User: The target is a bacterial PqqD family protein: MSTKCFRKDKNLVTRSIAGETIIVPVRSGVSDLEYVYTLNEVGSRIWELLDEGTPVSRIVGAICAEYDVTPEQASQDIAEVLRSLEAATLIHPVGESER

The starting minibinder is: QLFRIYIFIIAKLQYYDIGPYKKKKGEKEEERKERERRPSLRDYGIFVFFLPPGLSEKEVEEIAKKLKKMYGPEAEIILDEFKGHTIIIVLLPQ

Modelled complex:
């Protein structure tokens, strides 16, 4: 997990609002029920760091530098939210589809 | 007429919140004041409309005005675009 990188899915519309984020997945066709996702302030900061290609270990470091949270708690919380975002297909591991 | 030209996406909201954590010192005063004045996205109804491609700015504006009237004066209308489609996000305070 610490050296893992993720990229955002290409078929998303996102909007930042007062430090929070709305994520709208867009696909061809509208036959299926979809979710719209929101990220709070900390989640939005993590979302921004993904654009820089930031490995998970450095995301933990950045959050600990900006917020009053222990590395242990931040690591656990970040791993959990990234797993949730991946399960919802909003992000993808780097390198799996590029080879 | 409105119903003939757009696709309404009916979706469930999924909240991915982490923390809360307190920010360390260094935040600009203006940023803190803006955040404190605005409710969290959890306090909004969020509705998304996916419009057909190729609509003019005037057509989009007319649709947005109709949606604003439909949801009321407190509704916020956000316009975005994806691959030629206009996407309208309506935020309605709860």

Where do they meet?

Advisor: The binder's first strand pairs with target residues Glu34 to Thr38, and the following loop lies against the target's helices. Other binder strands cover target Val13, Arg15, Val24 and Val26. All structures and binding effects here are computed, not measured.

User: In the starting binder, Tyr15 touches target Thr38, Lys24 hydrogen-bonds to target Cys64 and Glu66, and Val48 meets target Val24. True or false: Tyr15Lys + Lys24Phe + Val48Leu would cost some binding.

Advisor: True, predicted binding falls, so the start remains the current lead. Leu48 adds target Val36, but Lys15 only grazes Thr38 and Phe24 loses the bond to the Cys64 backbone. Either loss could contribute.

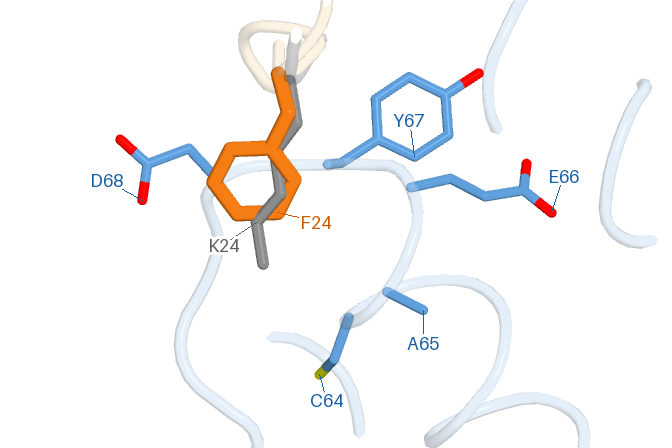
Lys24Phe beside target Cys64 to Asp68, with the old side chain gray, the new one orange and target residues blue. Here and below, any dashes link polar atoms that lie close in one sampled model; the text counts only contacts that most of the models share.

User: Binder Tyr16 rests on target Tyr37, Leu39, Ser84 and Leu85; binder Leu41 meets target Glu20, Ile22 and Thr38. Tyr16Phe + Leu41Pro: keep or toss?

Advisor: Toss; modelled binding worsens. Phe16 also reaches target Ala88 and Leu90, but Pro41 loses Thr38 and a backbone hydrogen bond to Glu20. Proline's lack of an amide hydrogen may be responsible.

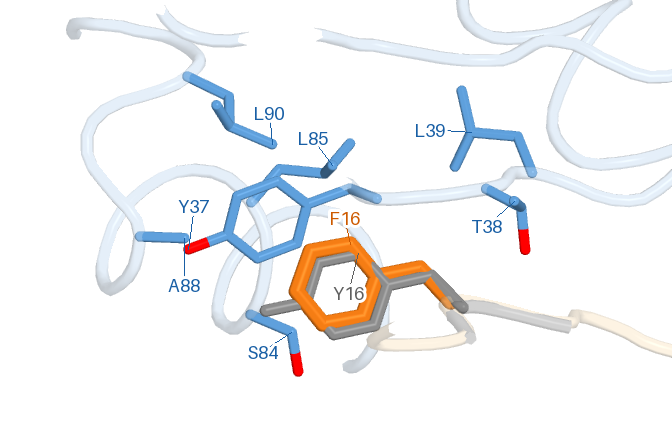
Tyr16Phe among target Tyr37, Leu39, Leu85 and Leu90.

User: Binder Ile10 grazes target Leu33 and Glu34, Gln14 pairs with the target strand, and Leu41 bonds to target Glu20. Assume Ile10Ala + Gln14Asn + Leu41Tyr were introduced. Is binding predicted to drop?

Advisor: Yes, sharply. Yet Ala10 meets target Val36, Asn14 and Tyr41 keep their backbone bonds, and Tyr41 adds target Ile17 and Thr21. The contacts do not explain the drop.

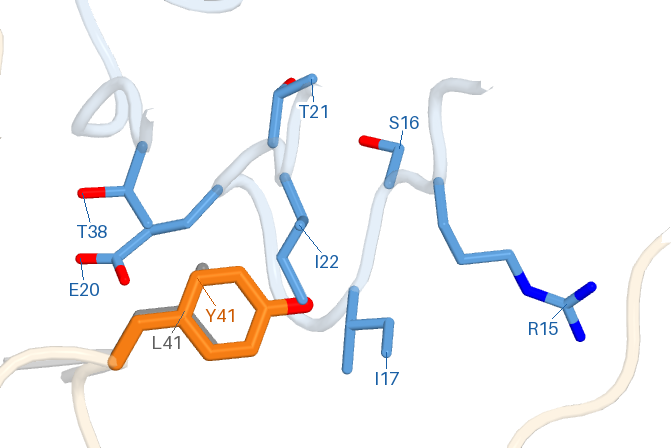
Leu41Tyr near target Ile17, Glu20, Thr21 and Ile22.

User: Binder Gln14 also touches target Tyr37, Ile18 meets target Val42, Ile46, Asp77 and Ile78, and Pro39 has no regular partner. Say we engineer in Gln14Lys + Ile18Val + Pro39Phe. Gain, loss or no real change?

Advisor: A predicted gain, making this variant the current lead. Lys14 adds target Tyr35, Val18 nestles against target Val42, Gly43, Ile46 and Val81, and Phe39 reaches target Ile17, Ala18 and Glu20. The ring plausibly buries more nonpolar surface, though no mutation's share is isolated.

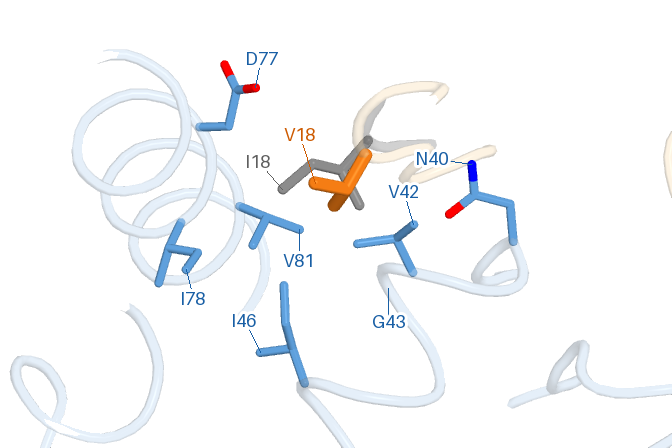
Ile18Val among target Asn40, Val42, Ile46 and Val81.

User: Binder Ile9 touches target Glu34, Tyr21 lies against target Tyr67 and hydrogen-bonds to target Asp77, and Phe82 covers target Asn11, Val13 and Val26. Your verdict on Ile9Trp + Tyr21Met + Phe82Tyr: tighter, looser or the same?

Advisor: Looser, as modelled. Trp9 makes little contact, and Tyr82 gains a hydrogen bond to Asn11. Met21 loses Tyr67 and the Asp77 bond, suggesting that tyrosine's ring and hydroxyl suit that partly polar site.

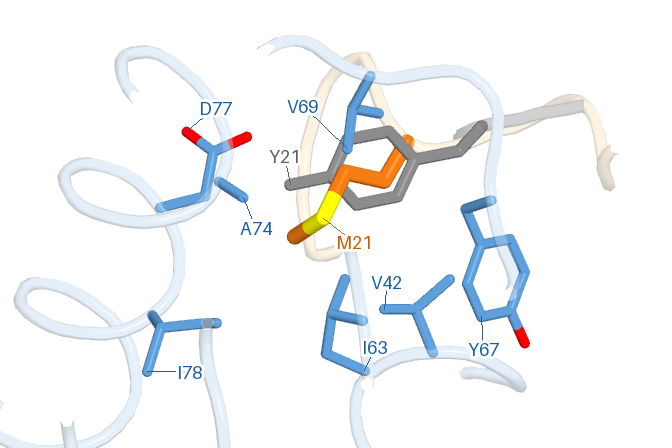
Tyr21Met among target Val42, Ile63, Tyr67 and Asp77.

User: Binder Ile10 brushes target Leu33, Tyr16 spans target Tyr37 and Leu85, and Val48 meets target Val24. True or false: against the current lead, Ile10Val + Tyr16Asn + Val48Met changes binding very little.

Advisor: False; predicted binding deteriorates greatly. Val10 has no lasting contact, and Met48 keeps Val24. Asn16 bonds to target Thr38 but abandons the largely nonpolar patch, probably being too small and polar for it. Binder Asp80 also loses its salt bridge to target Arg15.

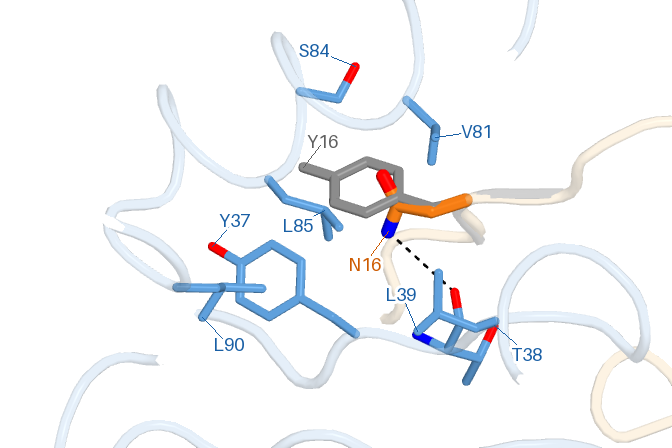
Tyr16Asn beside target Tyr37, Thr38, Leu39 and Leu85.

User: Binder Lys14 lies along target Tyr35 and Tyr37, Ile46 touches target Ile22, and Leu91 skims target Ile17 and Ile22. True or false: Lys14Tyr + Ile46Trp + Leu91Asn would cost some binding.

Advisor: True, and the predicted loss is large. The binder cannot be placed reliably, so its new contacts are unknown. Added bulk or a polar residue in its sheet might disrupt the fit or fold.

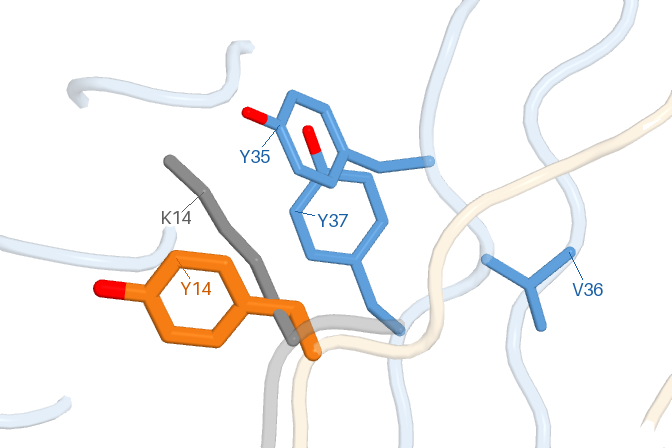
Lys14Tyr with target Tyr35, Val36 and Tyr37.

User: Binder Tyr16 covers the patch around target Leu85, and Asp80 pairs with target Arg15. Tyr16Leu + Asp80Glu: keep or toss?

Advisor: Keep; computed binding improves, and this becomes the current lead. Leu16 retains target Tyr37, Leu85 and the backbone bond to Thr38, while Glu80 preserves the salt bridge. Binder Asp17 gains a hydrogen bond to target Asn40. Leucine may fit more comfortably, or the longer glutamate may reach its partner more easily.

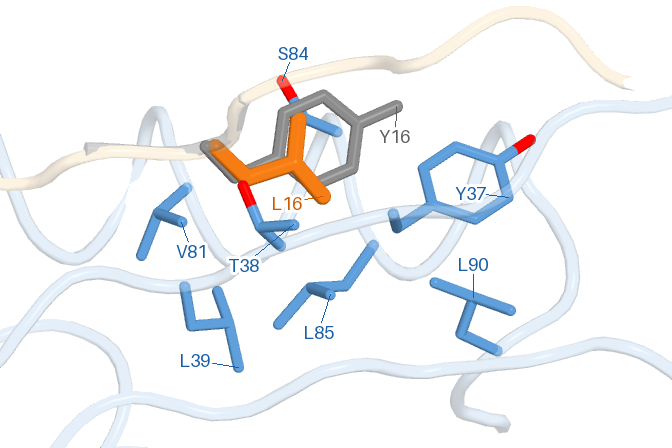
Tyr16Leu beside target Tyr37, Thr38 and Leu85.

User: Binder Leu13 touches target Val36, Lys22 shares a backbone bond with target Asp68, and Phe82 rests by target Asn11. Assume Leu13Gln + Lys22Met + Phe82His were introduced. Does binding drop?

Advisor: No, it is predicted to stay about level, and the current lead stands. Gln13 only brushes Val36, and His82 hydrogen-bonds to Asn11. Met22 trades Asp68 for target Val42, Tyr67, Val69 and Asp77, while binder Tyr21 leaves target Val42 and Ile63. Gains and losses may cancel.

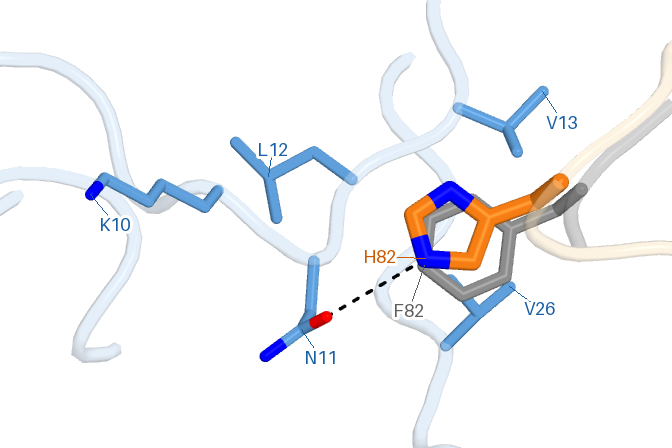
Phe82His near target Asn11, Val13 and Val26.

User: From those same original contacts, say we make only Lys22Met + Phe82His. Gain, loss or no real change?

Advisor: A predicted loss. Met22 settles similarly, but His82 lacks the bond to target Asn11, and binder Lys12 and Lys14 lose their backbone bonds to target Val36. Frayed strand pairing may be the cause, though why omitting Leu13Gln matters is unclear.

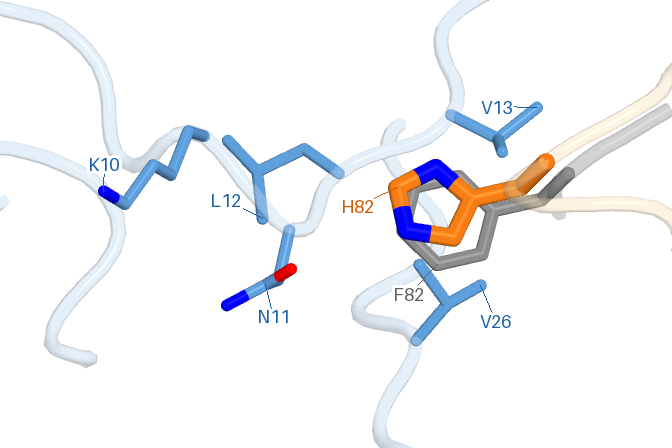
Phe82His with target Lys10 to Val13 and Val26.

User: Binder Lys24 bonds to the backbone of target Cys64 and Glu66, and Ile78 touches target Arg15. Your verdict on Lys24Arg + Ile78Leu: tighter, looser or the same?

Advisor: About the same in the prediction, so neither is carried forward. Arg24 adds a hydrogen bond to target Tyr67 and a salt bridge to target Asp68; Leu78 adds target Ile17. The new polar contacts may merely repay the cost of shedding water.

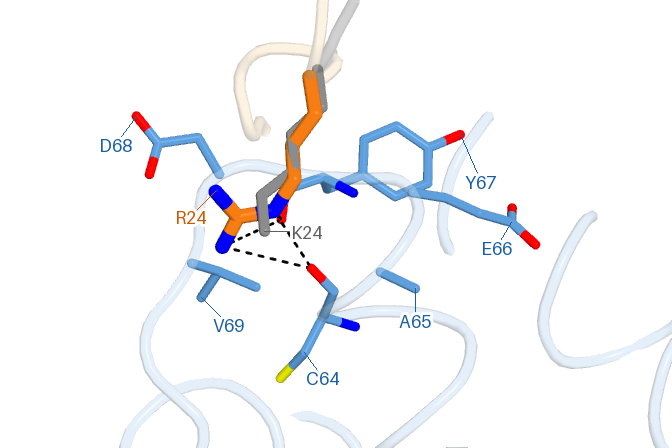
Lys24Arg beside target Cys64, Glu66, Tyr67 and Asp68.

User: Binder Lys23 forms a salt bridge with target Glu41, while binder Arg37 has no settled contact. True or false: Lys23Met + Arg37Gln changes the current lead's binding very little.

Advisor: True, as computed, and the lead stays. Met23 loses the bridge but still leans on target Tyr67, and Gln37 remains unengaged. That charge pair appears dispensable.

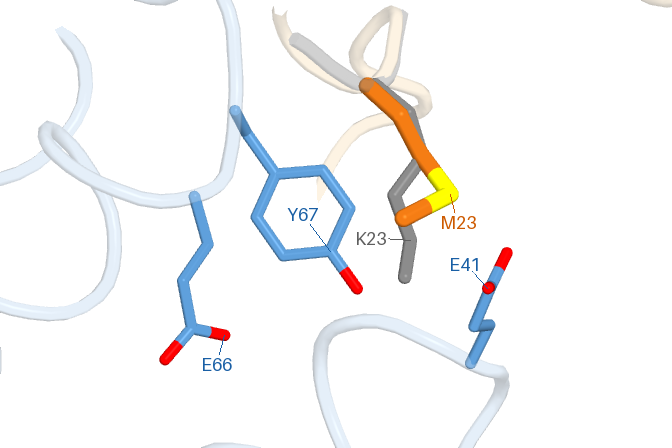
Lys23Met near target Glu41, Glu66 and Tyr67.

User: Binder Ala11 and Leu13 touch target Val36, and Lys24 lies along target Glu66 to Asp68. True or false: Ala11Pro + Leu13Gln + Lys24Arg would cost some binding.

Advisor: False; predicted binding is retained, without displacing the current lead. Pro11 adds target Leu33 and Tyr35, Gln13 keeps Val36, and Arg24 bonds to target Tyr67 but leaves Asp68. These positions seem to tolerate some variation.

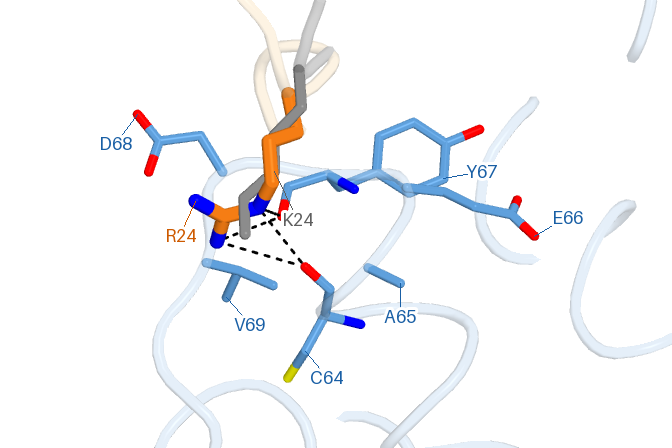
Lys24Arg alongside target Cys64 to Val69.

User: Binder Val48 meets target Val24 and Val36, and Ile78 meets target Arg15. Val48Phe + Ile78Tyr: keep or toss?

Advisor: Either; modelled binding hardly moves, so the current lead remains. Phe48 adds target Ile22, and Tyr78 adds target Ile17. There seems to be room for rings, but no clear reward.

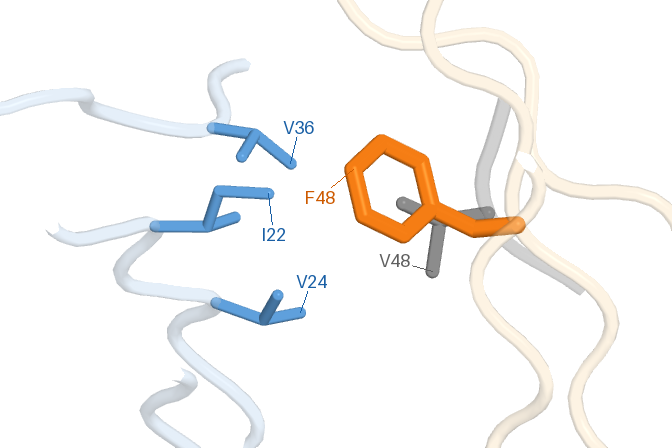
Val48Phe against target Ile22, Val24 and Val36.

User: Binder Val48 sits on those same valines, and Phe82 on target Asn11, Val13 and Val26. Assume Val48Lys + Phe82Tyr were introduced. Is binding expected to drop?

Advisor: Yes, it is predicted to drop. Lys48 exchanges target Val24 for Leu33, and Tyr82 hydrogen-bonds to Asn11. A charge on this greasy surface is a likely cost, although both variants carrying Tyr82 fare worse, so it may contribute.

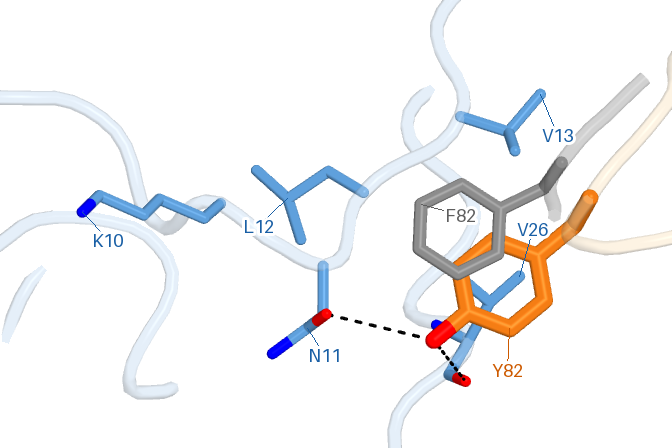
Phe82Tyr near target Asn11, Val13 and Val26.

User: Binder Leu13 contacts target Val36, and Phe82 has the partners just named. Say we introduce Leu13Arg + Phe82Met. Gain, loss or no real change?

Advisor: No real change is predicted, and neither is adopted. Arg13 shifts to target Thr38, while Met82 keeps phenylalanine's partners, suggesting that a ring is not essential there.

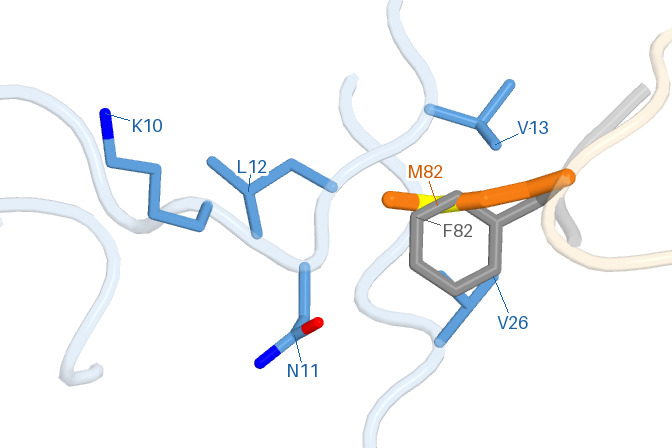
Phe82Met near target Asn11, Val13 and Val26.

User: Binder Lys24 bonds to target Cys64 and Glu66, and binder Arg37 has no consistent partner. Your verdict on Lys24His + Arg37Tyr: tighter, looser or the same?

Advisor: Much the same, by prediction, so the current lead holds. His24 keeps both bonds and adds one to target Tyr67, while binder Tyr37 finds no stable contact. Histidine can apparently replace lysine as a hydrogen-bond donor here.

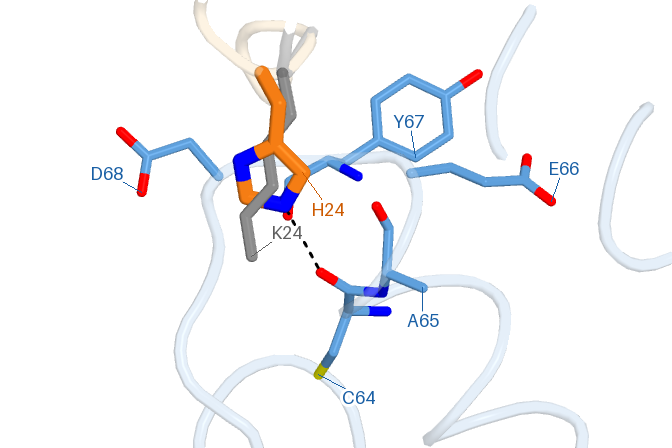
Lys24His beside target Cys64 to Asp68.

User: Which design comes out best overall?

Advisor: The best predicted binder carries Gln14Lys + Tyr16Leu + Ile18Val + Pro39Phe + Asp80Glu, and its interface is modelled with confidence. Its sequence is: QLFRIYIFIIAKLKYLDVGPYKKKKGEKEEERKERERRFSLRDYGIFVFFLPPGLSEKEVEEIAKKLKKMYGPEAEIILEEFKGHTIIIVLLPQ

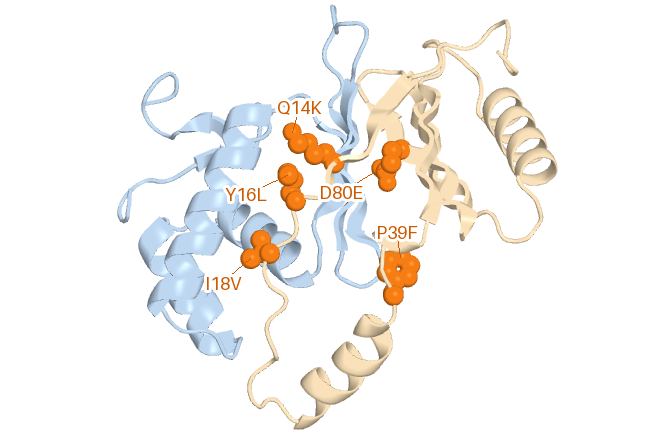
The final complex, with the target pale blue, the binder pale orange and side chains that differ from the start as orange spheres.

User: What does this target want from a binder?

Advisor: The predictions favor a paired strand flanked by nonpolar contacts, although mutations come in groups, so individual preferences are inferences. The backbones of binder Lys12, Lys14 and Leu16 pair with target Glu34, Val36 and Thr38. Beside them, the favored side chains are a hydrophobe such as leucine at 16, a compact valine at 18, tyrosine at 21 to reach target Asp77, and a hydrogen-bond donor at 24 for the backbone of target Cys64.

Across the target's strands, the predictions favor phenylalanine at binder position 39, leucine at 41, nonpolar residues at 46 and 48, and an acid at 80 facing target Arg15. Phenylalanine or methionine serves at 82.

They disfavor variants with a small polar residue at 16, methionine at 21, proline or tyrosine at 41, lysine at 48, or bulky rings at 14 and 46 combined with asparagine at 91. Extra contacts alone often bring no predicted gain, so preserving the strand pairing and keeping the nonpolar patches covered come first.